Nanobody swaps against archaeal ribosomal protein eS6

The target is the small ribosomal subunit protein eS6 from Archaea, a component of the ribosome's small subunit; the stretch used here may be a single domain of it. The binder is a nanobody, a one-domain antibody fragment that usually grips its target through three variable loops, CDR1, CDR2 and CDR3. Everything below, structures and outcomes alike, is computed by a model and not measured at the bench, so whether any of these designs really binds is unknown.

Target sequence: MPLKLVISDPEKGVAIQYELDDEKSNTMIGSTIGDIVEGDAIGLPGYKLKITGGSDSSGFPMRRDVHGSGKRKVLMKGPPGFRPKRKGLKRRKTVRGREVDSNISQLNMRVEEKGSAPLEELIMKAA
Starting nanobody sequence: QVQLVESGGGLVQPGRSLRLSCAASGYISSLGKAAWYRQAPGKQRELVASIPYSGGTKYADSVKGRFTISRDNGKNTVYLQMNSLKPEDTAVYYCNVRLGAYWGQGTQVTVSS

Predicted complex (target, then binder):
Amino acid sequence: MPLKLVISDPEKGVAIQYELDDEKSNTMIGSTIGDIVEGDAIGLPGYKLKITGGSDSSGFPMRRDVHGSGKRKVLMKGPPGFRPKRKGLKRRKTVRGREVDSNISQLNMRVEEKGSAPLEELIMKAA
Amino acid sequence: QVQLVESGGGLVQPGRSLRLSCAASGYISSLGKAAWYRQAPGKQRELVASIPYSGGTKYADSVKGRFTISRDNGKNTVYLQMNSLKPEDTAVYYCNVRLGAYWGQGTQVTVSS
Repeated sequence: MPLKLVISDPEKGVAIQYELDDEKSNTMIGSTIGDIVEGDAIGLPGYKLKITGGSDSSGFPMRRDVHGSGKRKVLMKGPPGFRPKRKGLKRRKTVRGREVDSNISQLNMRVEEKGSAPLEELIMKAA
Repeated sequence: QVQLVESGGGLVQPGRSLRLSCAASGYISSLGKAAWYRQAPGKQRELVASIPYSGGTKYADSVKGRFTISRDNGKNTVYLQMNSLKPEDTAVYYCNVRLGAYWGQGTQVTVSS
């Protein structure tokens, strides 16, 4: 399943989508929420990108406070993954760990350092 | 804090072998994609070998057949076996893990008669 990156640039206030091919998607496996990764291997030379979150192919959100890469039921008070209808309500919800694996379908990322070329240009060339 | 420490560099004669190691000094849950790079004086840093979490290893053409990258996830260590060393392999060798999230400080490899 190809991995979709949603890359936010806080200076522009916009996000752009970047769908990776299989090889580039495999490159992301094993990285975790909080990592600042180098974009060179995914066709974004000069960029540094922070992984801020993501979701698997079934829509279960990744949580930075859950170690590992698998699904896990955790007792939750709030988002991501649970929006309580009453104050103090908790539920056991299925979430994903903070580590990227092959079941992750989307990663949310933030630009930490810009390269010399615009993201839009680099993403179009990689298509 | 996690630090990567390279070791195994040194001065060797052409045709000899060295084995580089890159070990994490703290807790790290995964190495992710790991790689070895090298930088010779006056040149840009270049990829030597990479090993993804799963799938096939990749090598620069100049080292293919002579170098082998490997990993031991139980020890959080990445290795580079360098056989049949040539003077043009002289460089500082750097490792990284998790797609560049962590870098080592480098280890010097000098191949000279």

Residues are numbered straight along each chain as shown, not by an antibody numbering scheme. The site on the target runs from the end of a helix (E23, N26, T27, M28) through a loop (I29, G30, S31, T32) into a strand (D35, I36, V37, E38), with A41, H67, R98 and E99 in loops nearby. It mixes oily side chains with several acidic ones.

In the starting model, CDR3 sits over the strand, CDR2 faces the helix and the loop after it, and CDR1 lies close to T27. The starting nanobody is the first "current lead". Each variant is compared with the current lead, and replaces it only if its predicted binding is better.

1. Q: In CDR1, binder S30 lies lightly against target G30 and E99, and binder K33 rests on target T27. In CDR3, binder R98 hydrogen-bonds and packs against target T32 and forms a salt bridge with target D35. The variant makes three swaps: S to G at position 30, K to G at position 33, and R to W at position 98. Up, down, or flat: predicted binding after all three?
A: Down, and by a large margin; the current lead stays. The model no longer settles on a reliable placement, so there are no new contacts to read. Tryptophan has no charge to offer target D35, which may be part of the trouble, but the three swaps can't be separated.

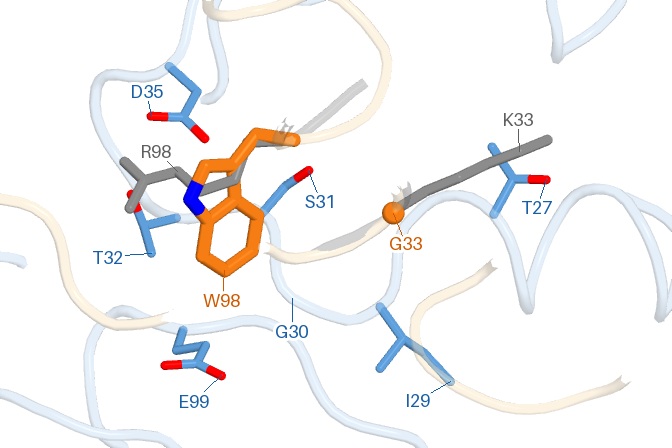
Close-up of R98W and K33G laid onto the earlier design's pose, old side chains gray, new ones orange, and target residues including T27, T32 and D35 blue. Throughout, dashed lines are the polar contacts of just the one model drawn; the description keeps to bonds found in a majority of the models.

2. Q: Binder P52 and S54 sit in CDR2 near target N26: the proline only grazes it, while the serine's backbone hydrogen-bonds to it. Binder G100, in CDR3, lies lightly near target I36 and E38. What is the net effect on predicted binding when the current lead takes P to L at position 52, S to D at position 54 and G to Y at position 100?
A: A large net loss in predicted binding, so the current lead is kept. No dependable pose comes back. A tyrosine is far bigger than a glycine and may crowd the strand, though either CDR2 swap could also be at fault.

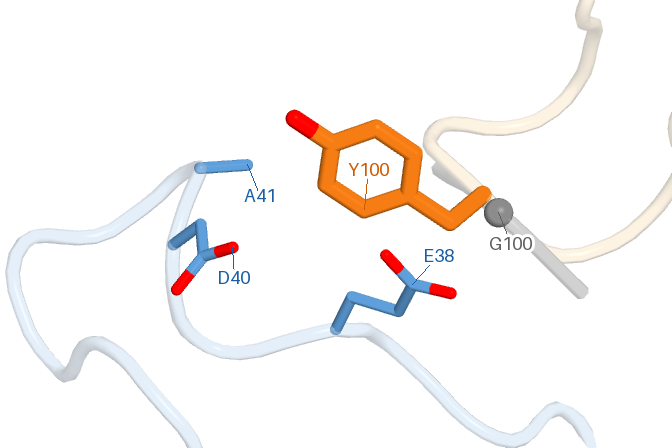
Close-up of G100Y, with target residues E38, D40 and A41.

3. Q: Now P to L at position 52 is made alone. The proline it replaces, in CDR2, does little more than brush target N26. Is this swap a gain-of-affinity substitution?
A: No, predicted affinity drops, plainly though not drastically, and the current lead remains. The leucine does make more contact, resting on target N26 and T27, but the backbone hydrogen bond from binder S54 to target N26 disappears. More contact is not automatically better binding; perhaps the bulkier side chain disturbs how CDR2 sits.

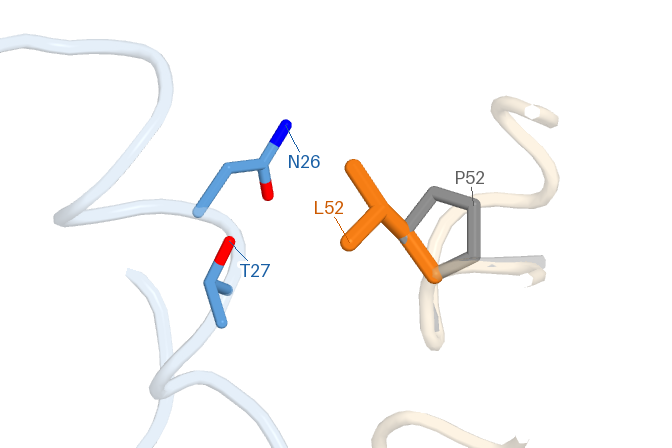
Close-up of P52L, with target residues N26 and T27.

4. Q: Binder Y53 in CDR2 packs against target I29. In CDR3, binder R98 holds target T32 and D35, and binder A101 packs against D35 as well. Real talk, is the variant with Y to I at position 53, R to L at position 98 and A to R at position 101 bad news for binding?
A: Yes, predicted binding suffers badly, and the current lead is unchanged. The interface can't be modelled with confidence. The variant removes one positive charge near target D35 and adds another close by, and the new arginine apparently doesn't make up for the old one. That is only an inference, since the swap at 53 came along too.

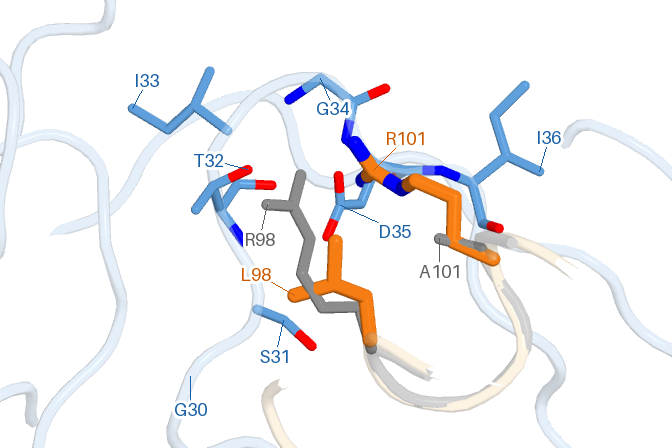
Close-up of R98L and A101R laid onto the earlier design's pose, with target residues including T32, D35 and I36.

5. Q: Binder S29, in CDR1, only skims target E99. Binder R98 bonds to target T32 and D35. Its CDR3 neighbor L99 packs against target T27, M28 and V37, and pairs backbone to backbone with target E38. Should the variant with S to A at position 29, R to Y at position 98 and L to P at position 99 be considered a gain-of-binding variant?
A: No, it loses predicted binding heavily, and the current lead carries on. No trustworthy placement emerges. Two central CDR3 residues change at once: tyrosine lacks arginine's charge, and proline is smaller than leucine. Either could matter, and the variant doesn't say which.

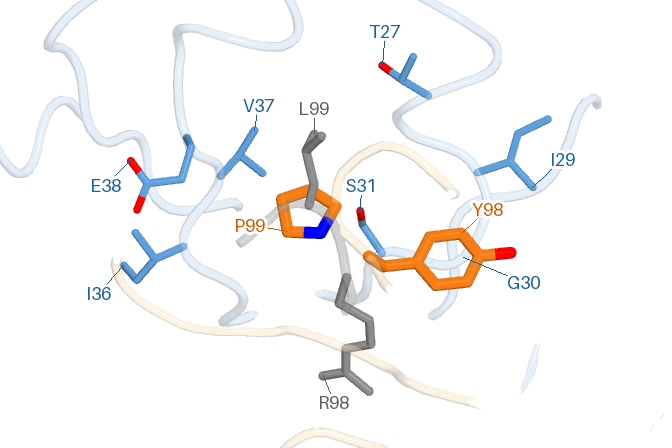
Close-up of R98Y and L99P, with target residues including T27, V37 and E38.

6. Q: Binder K33, in CDR1, packs against target T27. The variant has one swap, K to E at position 33, which turns a positive side chain into a negative one. Up, down, or flat: predicted binding after it?
A: Up, by a clear step, and this variant becomes the current lead. The glutamate still packs against target T27. Elsewhere, binder K58 now packs against target E23, while binder R98 loses its hydrogen bond and packing with target T32. These gains and losses don't explain the improvement by themselves.

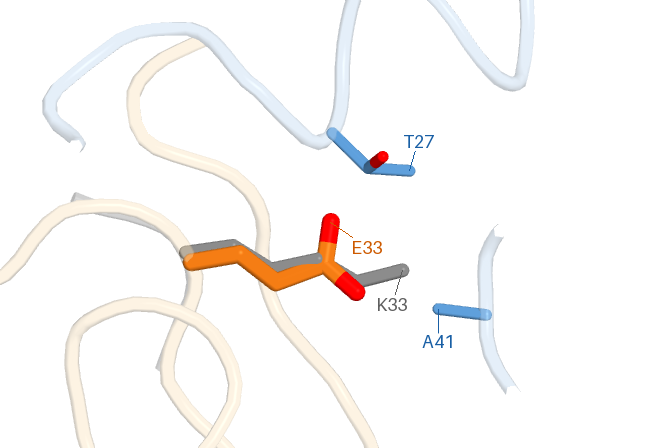
Close-up of K33E, with target residues T27 and A41.

7. Q: The current lead now has binder E33 resting on target T27, binder L99 covering target T27, M28 and V37, and binder G100 lightly touching target I36 and E38. What is the net effect on predicted binding of E to Y at position 33, L to A at position 99 and G to Q at position 100?
A: A net loss in predicted binding, and a large one; the current lead holds. The model gives no firm pose. Alanine is much smaller than leucine and would likely cover less of the oily patch, but the other two swaps share the suspicion.

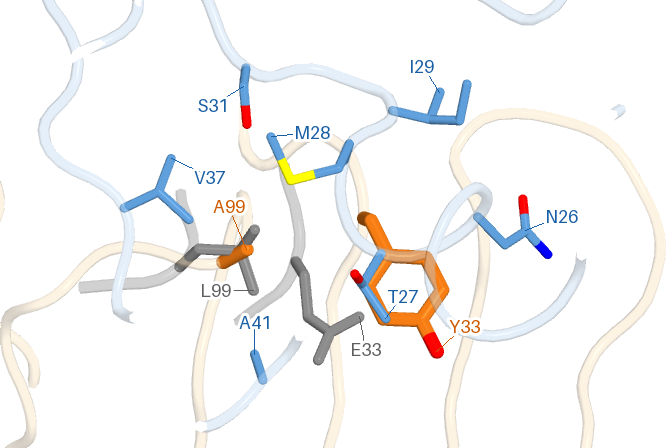
Close-up of L99A and E33Y, with target residues including T27, M28, V37 and A41.

8. Q: P to L at position 52 returns, this time in a lead that carries E33. The CDR2 proline still just grazes target N26. Is it a gain-of-affinity substitution here?
A: No, it reduces predicted affinity, and far more than it did in the starting design. The current lead is retained. This time the placement itself becomes unreliable, so no new contacts can be described. Leucine's extra bulk may again be poorly tolerated in CDR2, but nothing here explains why the drop is steeper.

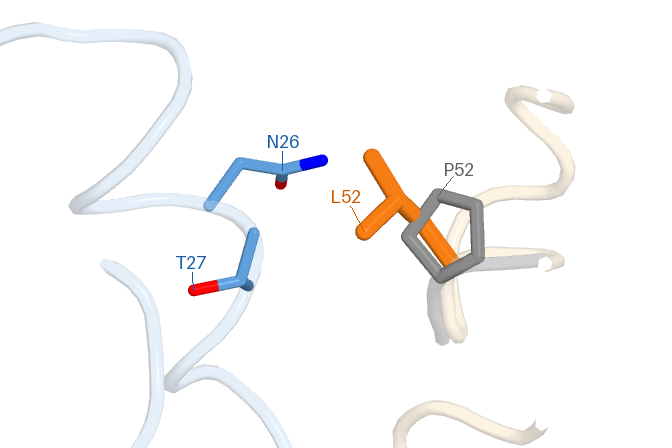
Close-up of P52L laid onto the earlier design's pose, with target residues N26 and T27.

9. Q: One swap, at the middle of CDR3: L to D at position 99. The leucine packs against target T27, M28 and V37, and its backbone bonds to the backbone of target E38. Real talk, is this bad news for binding?
A: Yes, predicted binding falls sharply, and the current lead stays in place. No convincing pose survives. With a single swap, the blame is clear even if the mechanism is inferred: a charged aspartate is a poor match for the oily surface that leucine covers.

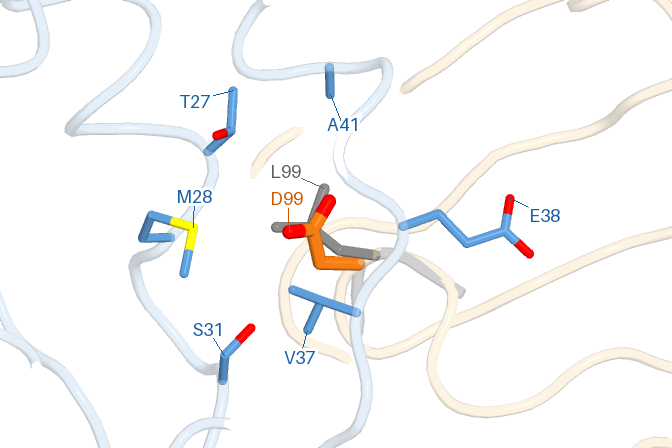
Close-up of L99D laid onto the earlier design's pose, with target residues including T27, M28, V37 and E38.

10. Q: In the current lead, the side chain of binder S30, in CDR1, hydrogen-bonds to the backbone of target G30 and packs against that residue. Should S to T at position 30 be considered a gain-of-binding variant?
A: No, predicted binding is about neutral, so the current lead isn't replaced. The threonine packs against target G30 and also reaches target E99, but the hydrogen bond is gone. The small gain in contact may roughly offset the lost bond.

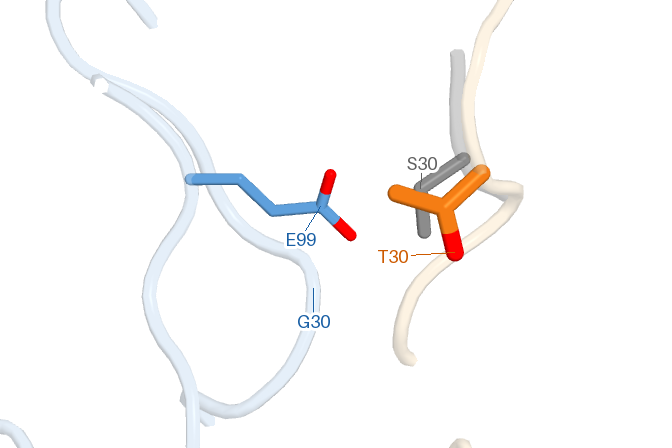
Close-up of S30T, with target residues G30 and E99.

11. Q: The same S to T at position 30 is now joined by K to R at position 58 and L to T at position 99. Binder K58, in CDR2, packs against target E23 and forms a salt bridge with it; binder L99 covers target T27, M28 and V37. Up, down, or flat: predicted binding after the three swaps?
A: Down, a long way, and the current lead is untouched. The model can't place this variant with any assurance. The swap at 30 was neutral alone, so suspicion shifts to the other two. Arginine keeps lysine's positive charge, whereas threonine is smaller and more polar than leucine, which makes position 99 the likelier culprit, though not a proven one.

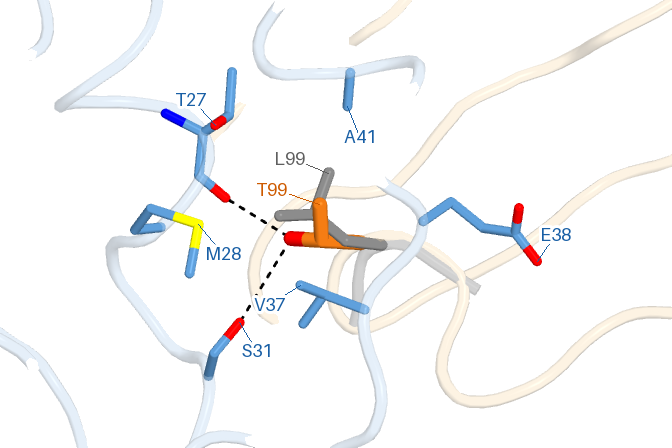
Close-up of L99T, with target residues including T27, M28, V37 and E38.

12. Q: Binder E33 packs against target T27, binder Y53 packs against target I29, and binder G56, in CDR2, has no steady contact with the target. What is the net effect on predicted binding when the current lead takes E to Y at position 33, Y to K at position 53 and G to S at position 56?
A: A clear net gain in predicted binding, and this variant is the new current lead. Tyrosine 33 touches target T27 and A41. Lysine 53 keeps its packing on target I29 and adds a salt bridge with target E99, a sensible pairing of opposite charges. Serine 56 still makes no steady contact, and the backbone bond from binder S54 to target N26 is lost. The new salt bridge may help, but the three swaps share the credit.

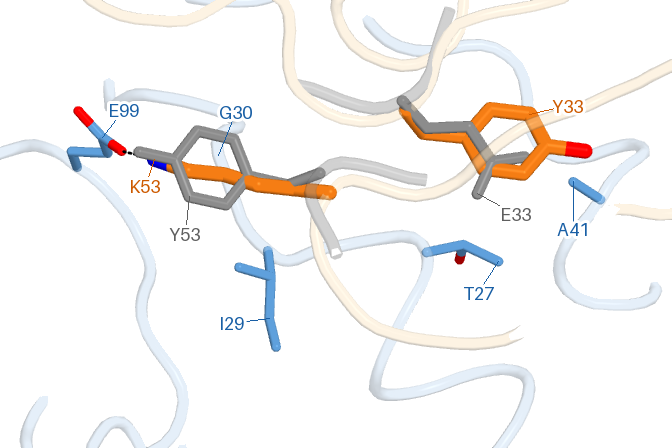
Close-up of E33Y and Y53K, with target residues including T27, I29, A41 and E99.

13. Q: Binder S29, in CDR1, sits at the fringe, with only light contact to target T32 and E99. Is S to T at position 29 a gain-of-affinity substitution?
A: No, predicted affinity is essentially unchanged, and the current lead goes forward as it is. The threonine keeps a faint touch on target E99 and loses the one on T32. A small polar residue replaces another where little contact exists, so a flat result is unsurprising.

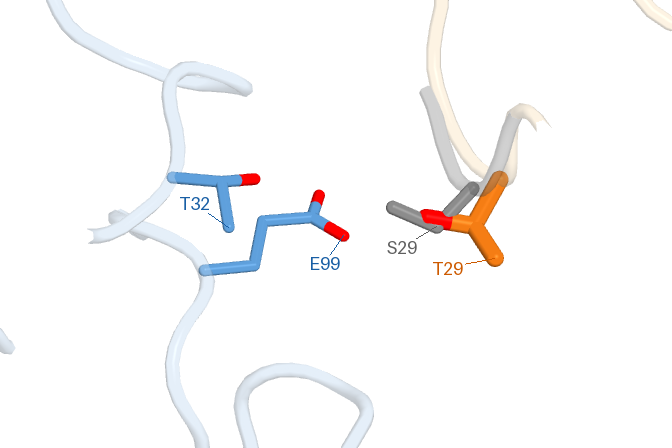
Close-up of S29T, with target residues T32 and E99.

14. Q: Binder S30 packs against target G30, binder R98 hydrogen-bonds to target T32 and forms a salt bridge with target D35, and binder A101 packs against D35. Real talk, is the variant with S to N at position 30, R to Y at position 98 and A to I at position 101 bad news for binding?
A: Yes, predicted binding takes a heavy hit, and the current lead survives. Once more the pose can't be trusted. Tyrosine can't replace arginine's charge opposite target D35, and isoleucine adds oily bulk beside that same acid; either might contribute, and the variant can't tell them apart.

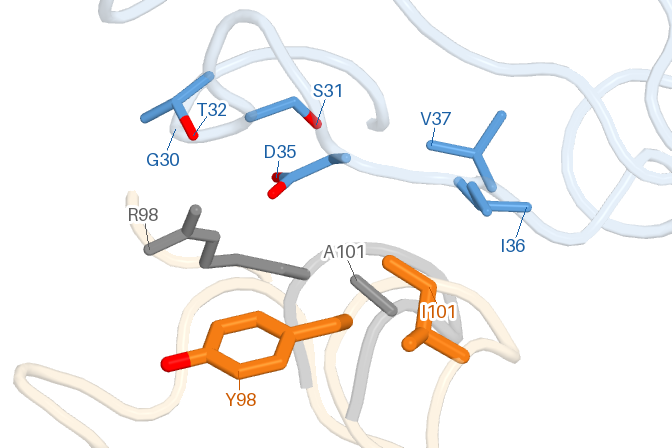
Close-up of R98Y and A101I, with target residues including G30, T32 and D35.

15. Q: Binder Y33, in CDR1, packs against target T27 and A41. Should Y to S at position 33 be considered a gain-of-binding variant?
A: No, predicted binding is neutral, and the current lead is kept. The much smaller serine gives up target A41, yet it still packs against target T27 and its side chain hydrogen-bonds to that residue's backbone. The new bond may compensate for the lost surface, which suggests that an aromatic ring isn't essential here.

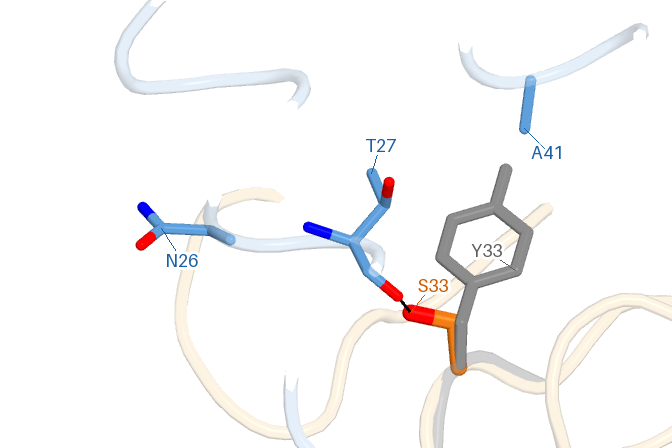
Close-up of Y33S, with target residues N26, T27 and A41.

16. Q: Binder K53 packs against target I29 and pairs with target E99, binder K58 pairs with target E23, and binder L99 covers target T27, M28 and V37. Up, down, or flat: predicted binding after K to Y at position 53, K to N at position 58 and L to A at position 99?
A: Down, by a large amount, and the current lead stands. Here the contacts can be read. Tyrosine 53 still packs against target I29 but has no salt bridge, asparagine 58 scarcely meets target E23, and alanine 99 reaches only target V37 while keeping its backbone bond to E38. Two charge pairs and much of the oily contact vanish together, a plausible reason for the fall, with no way to divide the blame.

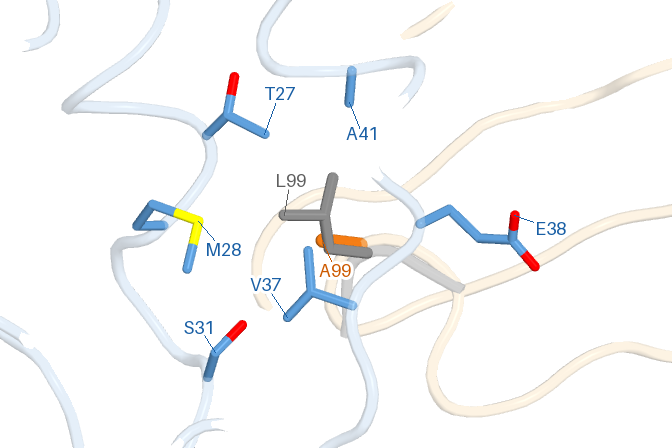
Close-up of L99A, with target residues including T27, M28, V37 and E38.

17. Q: Binder S54, in CDR2, makes only light contact with target N26 and I29. What is the net effect on predicted binding of S to N at position 54?
A: No net effect is predicted, and the current lead is not replaced. The asparagine's backbone hydrogen-bonds to target N26, the same kind of bond the starting serine made. Regaining it brings no predicted benefit, so that bond seems to count for little in this setting.

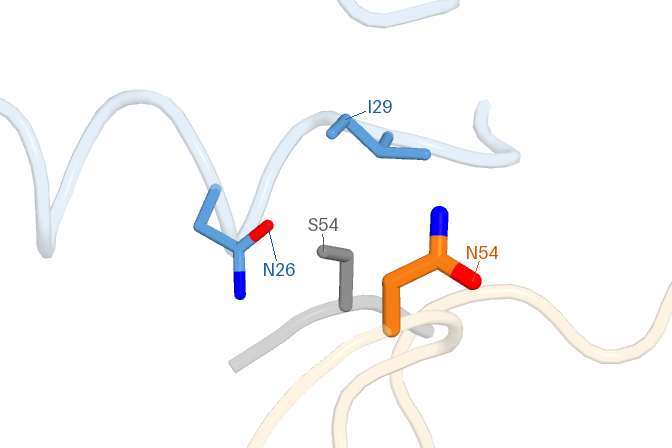
Close-up of S54N, with target residues N26 and I29.

The overall best is therefore the variant with Y33, K53 and S56. It differs from the starting nanobody only at those three positions, and its predicted binding is far better.

Final nanobody sequence: QVQLVESGGGLVQPGRSLRLSCAASGYISSLGYAAWYRQAPGKQRELVASIPKSGSTKYADSVKGRFTISRDNGKNTVYLQMNSLKPEDTAVYYCNVRLGAYWGQGTQVTVSS

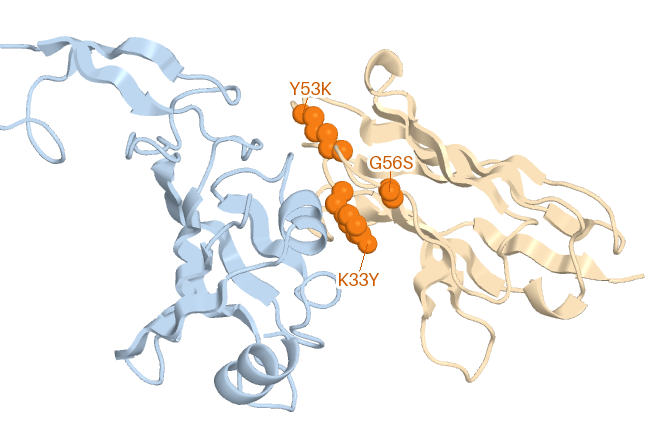
The whole final complex, with the target pale blue, the binder pale orange, and the side chains that differ from the start shown as orange spheres.

What does this target want from a binder? The predictions favor a large oily side chain at binder position 99, set against target T27, M28 and V37. Aspartate alone is enough to ruin the predicted binding there, and every variant with proline, alanine or threonine at 99 also does badly, although those came with other swaps.

Next to it, the predictions favor keeping arginine at binder position 98, facing target T32 and D35. Tryptophan, leucine and tyrosine all appear in losing variants, but never alone, so the case is strong without being settled. The small alanine at 101 is also best left in place, with the same caution, and so is the glycine at 100.

In CDR2, positive charge suits the acidic residues of the target. Lysine 58 pairs with target E23 and lysine 53 with target E99, though neither position is tested by itself. Proline 52 has clearer support: leucine there lowers predicted binding both times it is tried alone, even when it makes more contact.

The rim is more forgiving. At position 33, glutamate is predicted to beat lysine, and serine does about as well as tyrosine. Threonine at 29 or 30 and asparagine at 54 change little. The framework residue W103, which packs against and hydrogen-bonds to target E38, is never altered, so its importance is untested.

The predictions therefore favor protecting the oily center and the charge pairs first, avoiding a charge at position 99 or extra bulk at position 52, and leaving exploration to the edges of CDR1 and CDR2.